# Fitting a minibinder to a Vigna nucleic acid-binding protein

The surface this binder covers is a patch of beta strands, edged by loops and short helices, on a nucleic acid-binding protein from Vigna. Aromatic and polar side chains share the strands, and arginines lie around them. Structures and binding effects alike are predictions from modeling, not measurements.

The target, possibly one domain of the protein: MEPWQGLDVEEQDLESFVKRGNSSRTLIPGPAGNVQAAMINQDSEQPESTQKFALDIASATYERDFKSNPWLWAEQFIKFHGLLKEGKIANATQLGSCKCTTILPFVACIVKQCKPNGLGDMQIYIKDTSATVWASVHRKVLLNPEFGQDLTVGAVLLLHTVAAFSPRPRLCYVNITVRNIVKIFKADIC

The starting binder: MTDEEMERYVDRAIAEIRRAFAAQGRDIGDVADAELMEAIRPYVEGLTEPEALDFFHRFMSRVQN

Folding the sequences together gives this model.
């Protein structure tokens, strides 16, 4: 059983750690104050368990995703416009709460992967604090001058009344059209 | 299921579902997402998880305006 099972870790973060394989004492600063690089430079003299290593990676992943500049802008946008209970992004509809095919009232998520298809649409992997799921993005979103160029890895999407397809209890697939998009905060927003 | 088999299966599903909505005087492209997702549910029940997602993507991409 792998010690990171059930934790919010990404395989490429684990691969980076294994590749370094040693105690590096040099911190590598992440973009925009992200502390992602600190995981690479853990002191090898620490008597670390595999469990502690996995928890450290999960914490850095959380910082990268949910304390990123576009996520912070999304939080301020929600607060300023009063879009959720108490103006709090934490009150958005959780992707992990999808148990059946339904409409999700309000979703805040980060784009983790973009996978163009040959038909002019795109599949994206979207993540919130509860889950990561695949979504389709209709070609009209990609062609839209307001949204299309900002829909990239690291962007944060605010969606309303978005369709979630759940053919099985643990499977949720989201369908995104232009009408679902409240706002996109591009990945490199300052 | 092969890409060709999936495409033919999606084609059949689109034709059948479009015809059902047309019998109600409705254009499938104007049907709300919730109704479309309910209409496709019988078509995906026998599919594996990757196939159900592939079906859903192909279907929604082709029928939505």
């Amino acid at each position: 059983m792998e010690p990171w099972q059930g934790l919010d870790v990404e395989e490429q973060d684990l691969e980076s750690f294994v590749k370094r394989g040693n105690s590096s004492r040099t911190l590598i600063p992440g973009p925009a104050g992200n502390v992602q690089a600190a995981m690479i430079n853990q002191d090898s003299e620490q008597p670390e368990s595999t469990q502690k290593f996995a928890l450290d990676i999960a914490s850095a992943t959380y910082e990268r995703d949910f304390k990123s500049n576009p996520w912070l802008w999304a939080e301020q946008f929600i607060k300023f416009h009063g879009l959720l209970k108490e103006g709090k992004i934490a009150n958005a509809t959780q992707l992990g709460s999808c148990k059946c095919t339904t409409i999700l009232p309000f979703v805040a998520c980060i784009v983790k992967q973009c996978k163009p298809n040959g038909l002019g649409d795109m599949q994206i992997y979207i993540k919130d604090t509860s889950a990561t799921v695949w979504a389709s993005v209709h070609r009209k979103v990609l062609l839209n001058p307001e949204f299309g160029q900002d829909l990239t890895v690291g962007a944060v999407l605010l969606l309303h009344t978005v369709a979630a397809f759940s053919p099985r209890p643990r499977l949720c697939y989201v369908n995104i059209t232009v009408r679902n998009i409240v706002k996109i905060f591009k990945a490199d927003i300052c | 299921m092969t890409d060709e088999e999936m495409e033919r299966y999606v084609d059949r599903a689109i034709a059948e579902i479009r015809r059902a909505f047309a019998a109600q005087g409705r254009d499938i492209g104007d049907v709300a997402d919730a109704e479309l997702m309910e209409a496709i549910r019988p078509y995906v029940e026998g599919l594996t998880e990757p196939e159900a997602l592939d079906f859903f993507h192909r279907f929604m991409s082709r029928v939505q305006n």

The binder has 65 residues, so every residue numbered above 100 belongs to the target. Binder helix 2 lies over Ile103, Ala163 and Phe165, while helix 3 crosses Tyr173, Ser136 and Asn175. Each step mutates the best design so far and is compared with it.

## Helices 2 and 3 across the strands

The first step combines L53F and F56L in helix 3 and is predicted to weaken binding. Leu53 touches Tyr173, and phenylalanine extends that contact to Trp134 and Leu171. However, where Phe56 rests against Phe165, Tyr173 and Asn175, the smaller leucine reaches only Tyr173. The salt bridge from Asp33 to Arg179 also disappears. These losses may outweigh the gain, and the starting design stays.

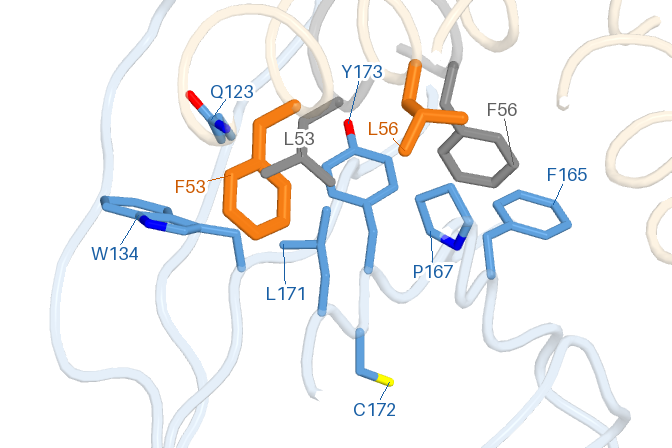
L53F and F56L near target Trp134, Phe165 and Tyr173, with old side chains gray, new ones orange and target residues blue. Only one of the repeated predictions is pictured each time, with dashes for its possible hydrogen bonds; the text goes by what most predictions agree on, which may be fewer bonds.

Next come L53K and S61D, also in helix 3, with weaker binding predicted. Lys53 keeps Tyr173, adds Trp134 and hydrogen-bonds to Tyr125. Asp61 forms a salt bridge with Arg139 but gives up serine's hydrogen bond to Asp121, and His57 loses its bond to Asn117. Placing a carboxylate near the acidic Asp121 may offset the new attractions. Neither mutation is kept.

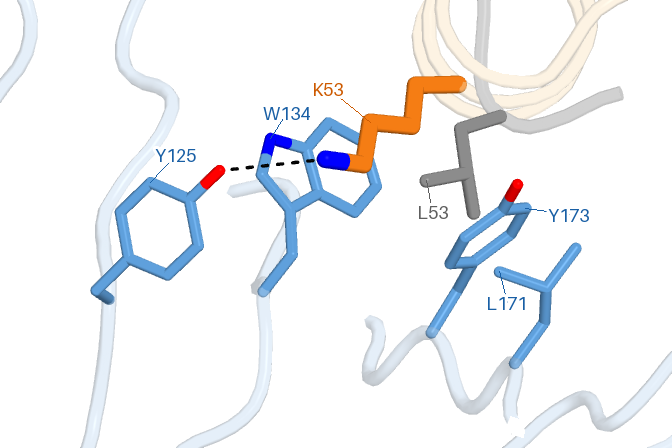
L53K beside target Tyr125, Trp134, Leu171 and Tyr173.

Pairing V44L in helix 2 with F56Y is predicted to weaken binding greatly. Both original side chains lean on Phe165, and the variant has no reliable placement from which to read new contacts. Extra bulk or a buried hydroxyl might disturb that nonpolar fit. The pair is dropped.

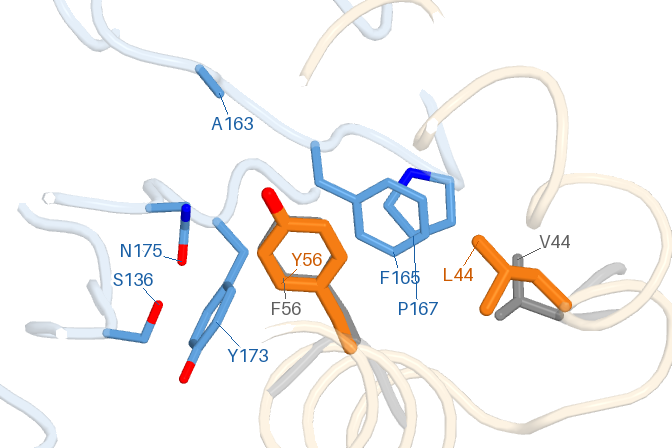
F56Y and V44L laid onto the earlier design's pose, near target Phe165, Pro167 and Tyr173.

I40E and S61E together are predicted to weaken binding sharply. Ile40 in helix 2 ordinarily touches Phe165, while Ser61 bonds to Asp121 and Arg139. The variant's position is too uncertain to interpret, but a negative charge plausibly suits neither an aromatic face nor a neighboring aspartate. The starting design remains the best so far.

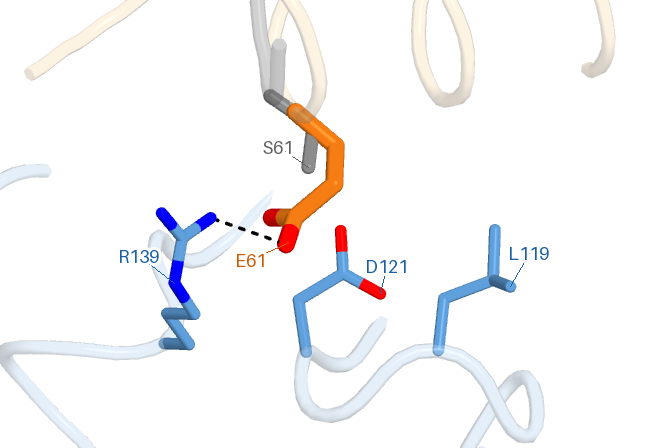
S61E with target Leu119, Asp121 and Arg139.

## The middle of helix 3

L53F returns alongside H57M, and the combination is predicted to strengthen binding greatly. Beyond leucine's contact with Tyr173, Phe53 spreads over Gln123, Trp134, Ala135 and Ser136. His57 hydrogen-bonds to Asn117 and touches Asp121, Ser136 and Tyr173, whereas Met57 lies along Asn117, Gln123 and Ser136. A broad ring and a flexible neighbor may cover these strands more closely. Given the first step, any benefit of Phe53 seems to depend on its company. Both mutations carry forward.

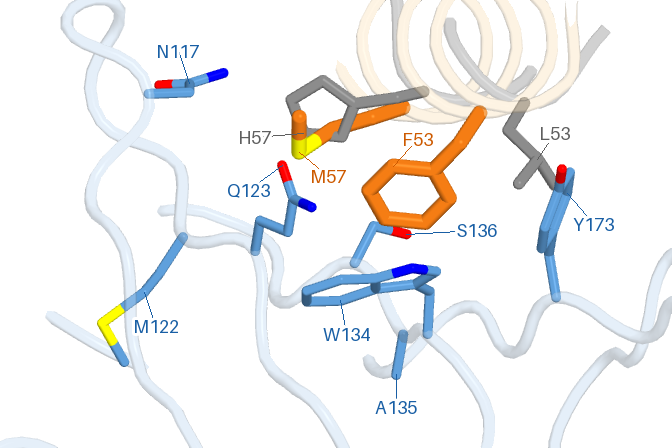
H57M and L53F against target Asn117, Gln123, Trp134, Ser136 and Tyr173.

Adding E7Q in helix 1 and F56M is predicted to strengthen binding further. Glu7 has no consistent partner, and Gln7 only grazes Leu119. Met56 releases Val174 and Asn175 but, unlike the earlier leucine, holds both Phe165 and Tyr173, while Met37 picks up Asn175. Methionine's reach may suit these rings, although its effect is not isolated. Both mutations join the best design so far.

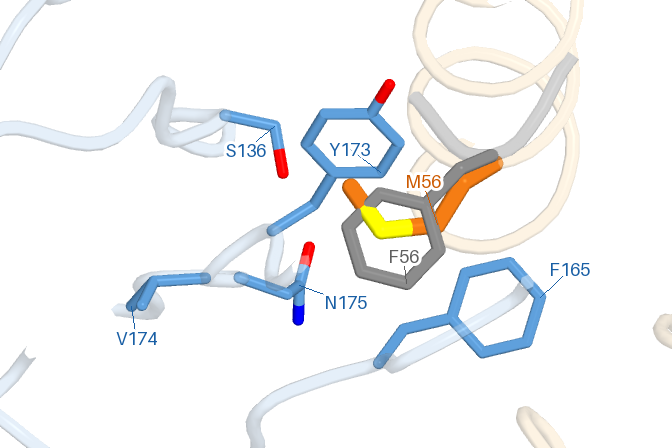
F56M among target Phe165, Tyr173, Val174 and Asn175.

## The strands and their bordering loops

In helix 2, D33M with V44W is predicted to weaken binding severely. Met33 trades the Arg179 salt bridge for contact with Ala163. Trp44 meets Pro167, losing valine's contact with Phe165 and its backbone bond to Arg168. The binder shifts, and Ala34 leaves Ile103. The indole may be too large, and the missing charge may matter too. Both are discarded.

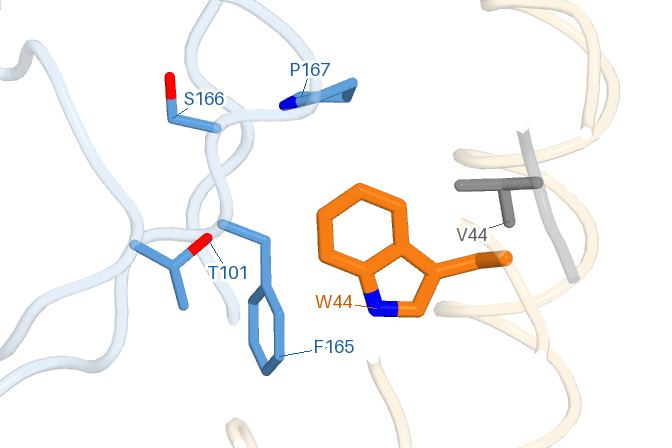
V44W near target Phe165, Ser166 and Pro167.

For E49M and F53Y in helix 3, the prediction is much weaker binding. Met49 still touches Leu171 but lacks Glu49's backbone bond to Tyr173. Tyr53 retains Trp134 and Tyr173 and bonds to the Cys172 backbone, yet leaves Gln123, Ala135 and Ser136. Satisfying the hydroxyl may draw the ring from its broader seat. Glu49 and Phe53 stay.

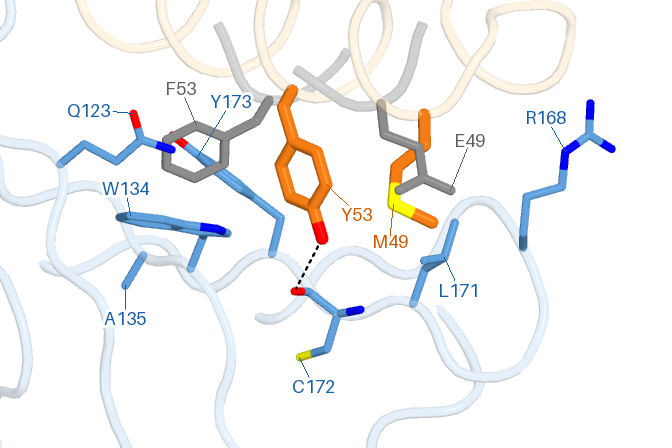
F53Y and E49M with target Gln123, Trp134, Leu171, Cys172 and Tyr173.

E49D and Q64H, at opposite ends of helix 3, leave predicted binding about the same. Asp49 keeps Leu171 and exchanges the Tyr173 bond for a salt bridge with Arg168. Gln64 bonds to Asn175 and touches Thr177, whereas histidine merely brushes His138, Asn175 and Arg179. Gains and losses may cancel, or all may be small. The best design so far is unchanged.

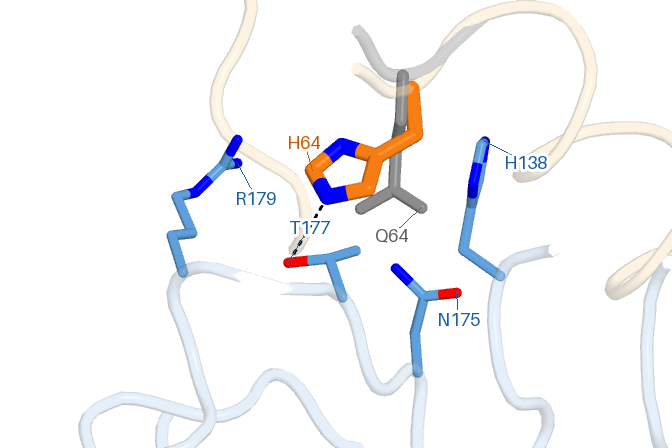
Q64H beside target His138, Asn175, Thr177 and Arg179.

When E49D is paired with M57H, the step is predicted to weaken binding greatly. Asp49 makes the same exchange as before. His57 regains its Asn117 hydrogen bond but lacks methionine's contact with Gln123, and in helix 2, Ala34 leaves Ile103 and Val44 leaves Phe165. Because E49D appears tolerated in the preceding step, histidine is the likelier cause, suggesting that close fit matters more at position 57 than a hydrogen bond. Neither mutation stays.

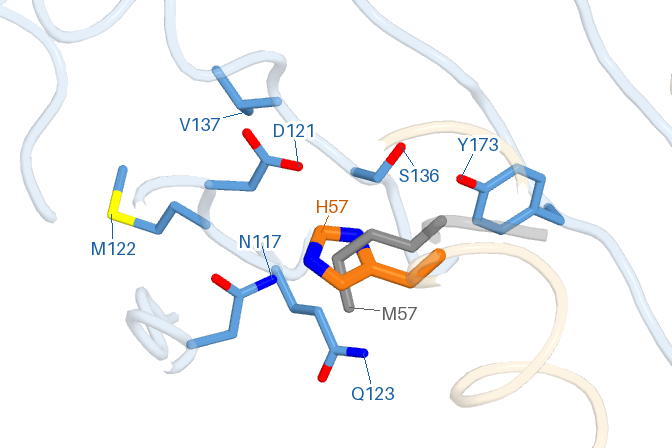
M57H among target Asn117, Asp121, Gln123 and Ser136.

E45D in helix 2 and M56E bring a large predicted weakening. Beforehand, the Glu45 backbone bonds to Arg168 and Met56 touches Phe165 and Tyr173. Afterward, no dependable arrangement emerges. Stripping water from a carboxylate to bury it against aromatic rings is costly, which makes Glu56 a plausible cause. The pair is set aside.

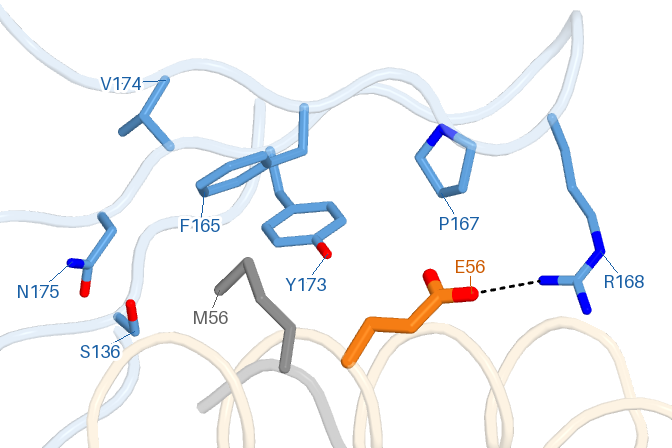
M56E near target Phe165, Tyr173 and Asn175.

## The helix ends and the target's arginines

D33S and E45L, at either end of helix 2, are predicted to weaken binding. Serine cannot form the Arg179 salt bridge and only skims that residue, Ala163 and Asn175. Leu45 loses the backbone bond to Arg168, keeping faint contact with it and Pro167. Polar attachments seem to be lost with little in return, so both acids are retained.

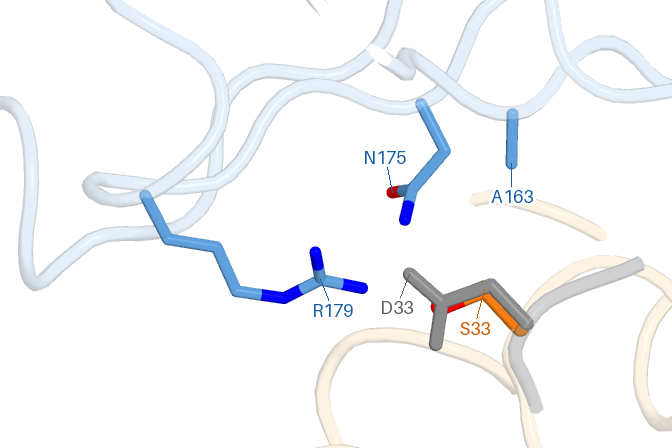
D33S with target Ala163, Asn175 and Arg179.

A34V in helix 2 and N65D at the binder's C terminus are predicted to strengthen binding. Valine preserves alanine's contacts with Thr102 and Ile103 and also reaches Thr101. Asn65 hardly meets Lys140 and Arg179, whereas aspartate forms a salt bridge with Arg139. Fuller packing, charge pairing or both could account for the gain, and the two mutations carry forward.

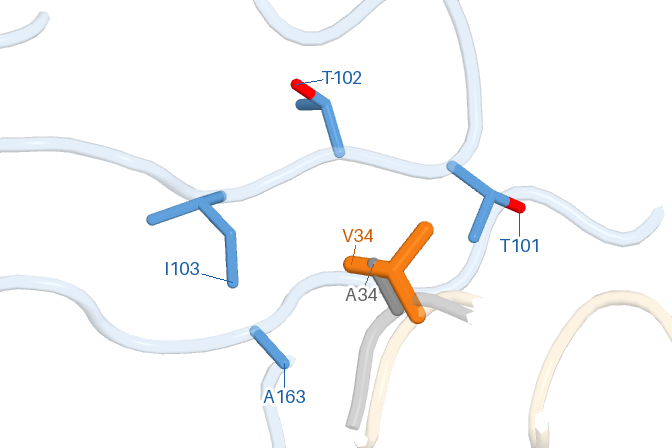
A34V against target Thr101, Thr102 and Ile103.

With E49Q and M60Q in helix 3, predicted binding weakens greatly. In the best design so far, Glu49 has a salt bridge with Arg168, which neutral glutamine loses while keeping Leu171 and Tyr173. Gln60 touches Asn175 just as methionine does. The lost charge and added polarity at position 60 may both contribute, but the contacts do not fully explain so large an effect. Neither is adopted.

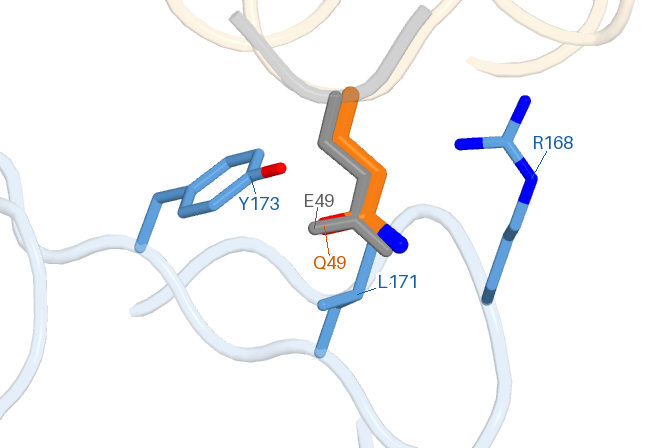
E49Q beside target Arg168, Leu171 and Tyr173.

The combination of R41I in helix 2 and M60I is predicted to weaken binding sharply. Arg41 hydrogen-bonds to Thr101 and the backbone of Ser166 and Pro167, and isoleucine replaces these bonds with contact to Phe165. Ile60 scarcely reaches Asn175, methionine's partner, and Glu38 loses its bond to Thr101. Short, branched side chains may lack the reach these positions need, so Arg41 and Met60 remain.

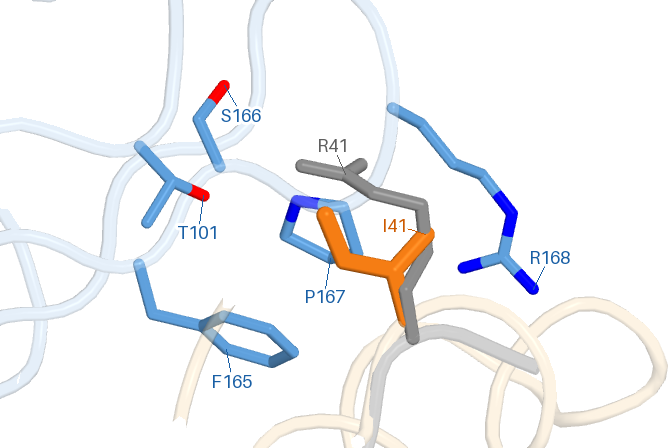
R41I near target Thr101, Phe165, Ser166 and Pro167.

## The whole interface

The best design overall carries E7Q, A34V, L53F, F56M, H57M and N65D. Its interface is modeled with confidence, and it is predicted to bind much more strongly than the starting binder.

Its sequence: MTDEEMQRYVDRAIAEIRRAFAAQGRDIGDVADVELMEAIRPYVEGLTEPEAFDFMMRFMSRVQD

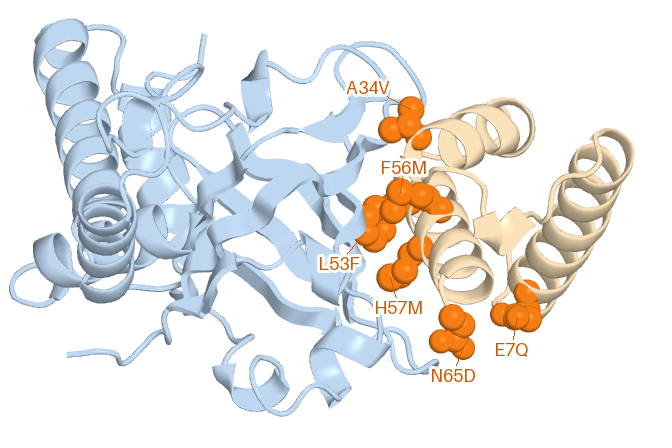
The final complex, with the target pale blue, the binder pale orange and side chains that differ from the start as orange spheres.

Because the mutations come in pairs, preferences at single positions are inferences. The predictions favor nonpolar coverage of the strands: Phe53 over Trp134 and Tyr173, flexible Met56 against Phe165 and Tyr173, Met57 along Gln123 and Ser136, and Met60 at Asn175. From helix 2, Met37, Ile40 and compact Val44 gather on Phe165, while Val34 covers Thr101 through Ile103.

Around this center, they favor complementary polar groups: acids at binder positions 33, 49 and 65 facing Arg179, Arg168 and Arg139 respectively, a long hydrogen-bond donor at 41, and a small neutral one at 61. They disfavor acids at 40, 56 or 61, tyrosine at 53 or 56, extra bulk at 44, and mutations that give up the salt bridges to the target's arginines.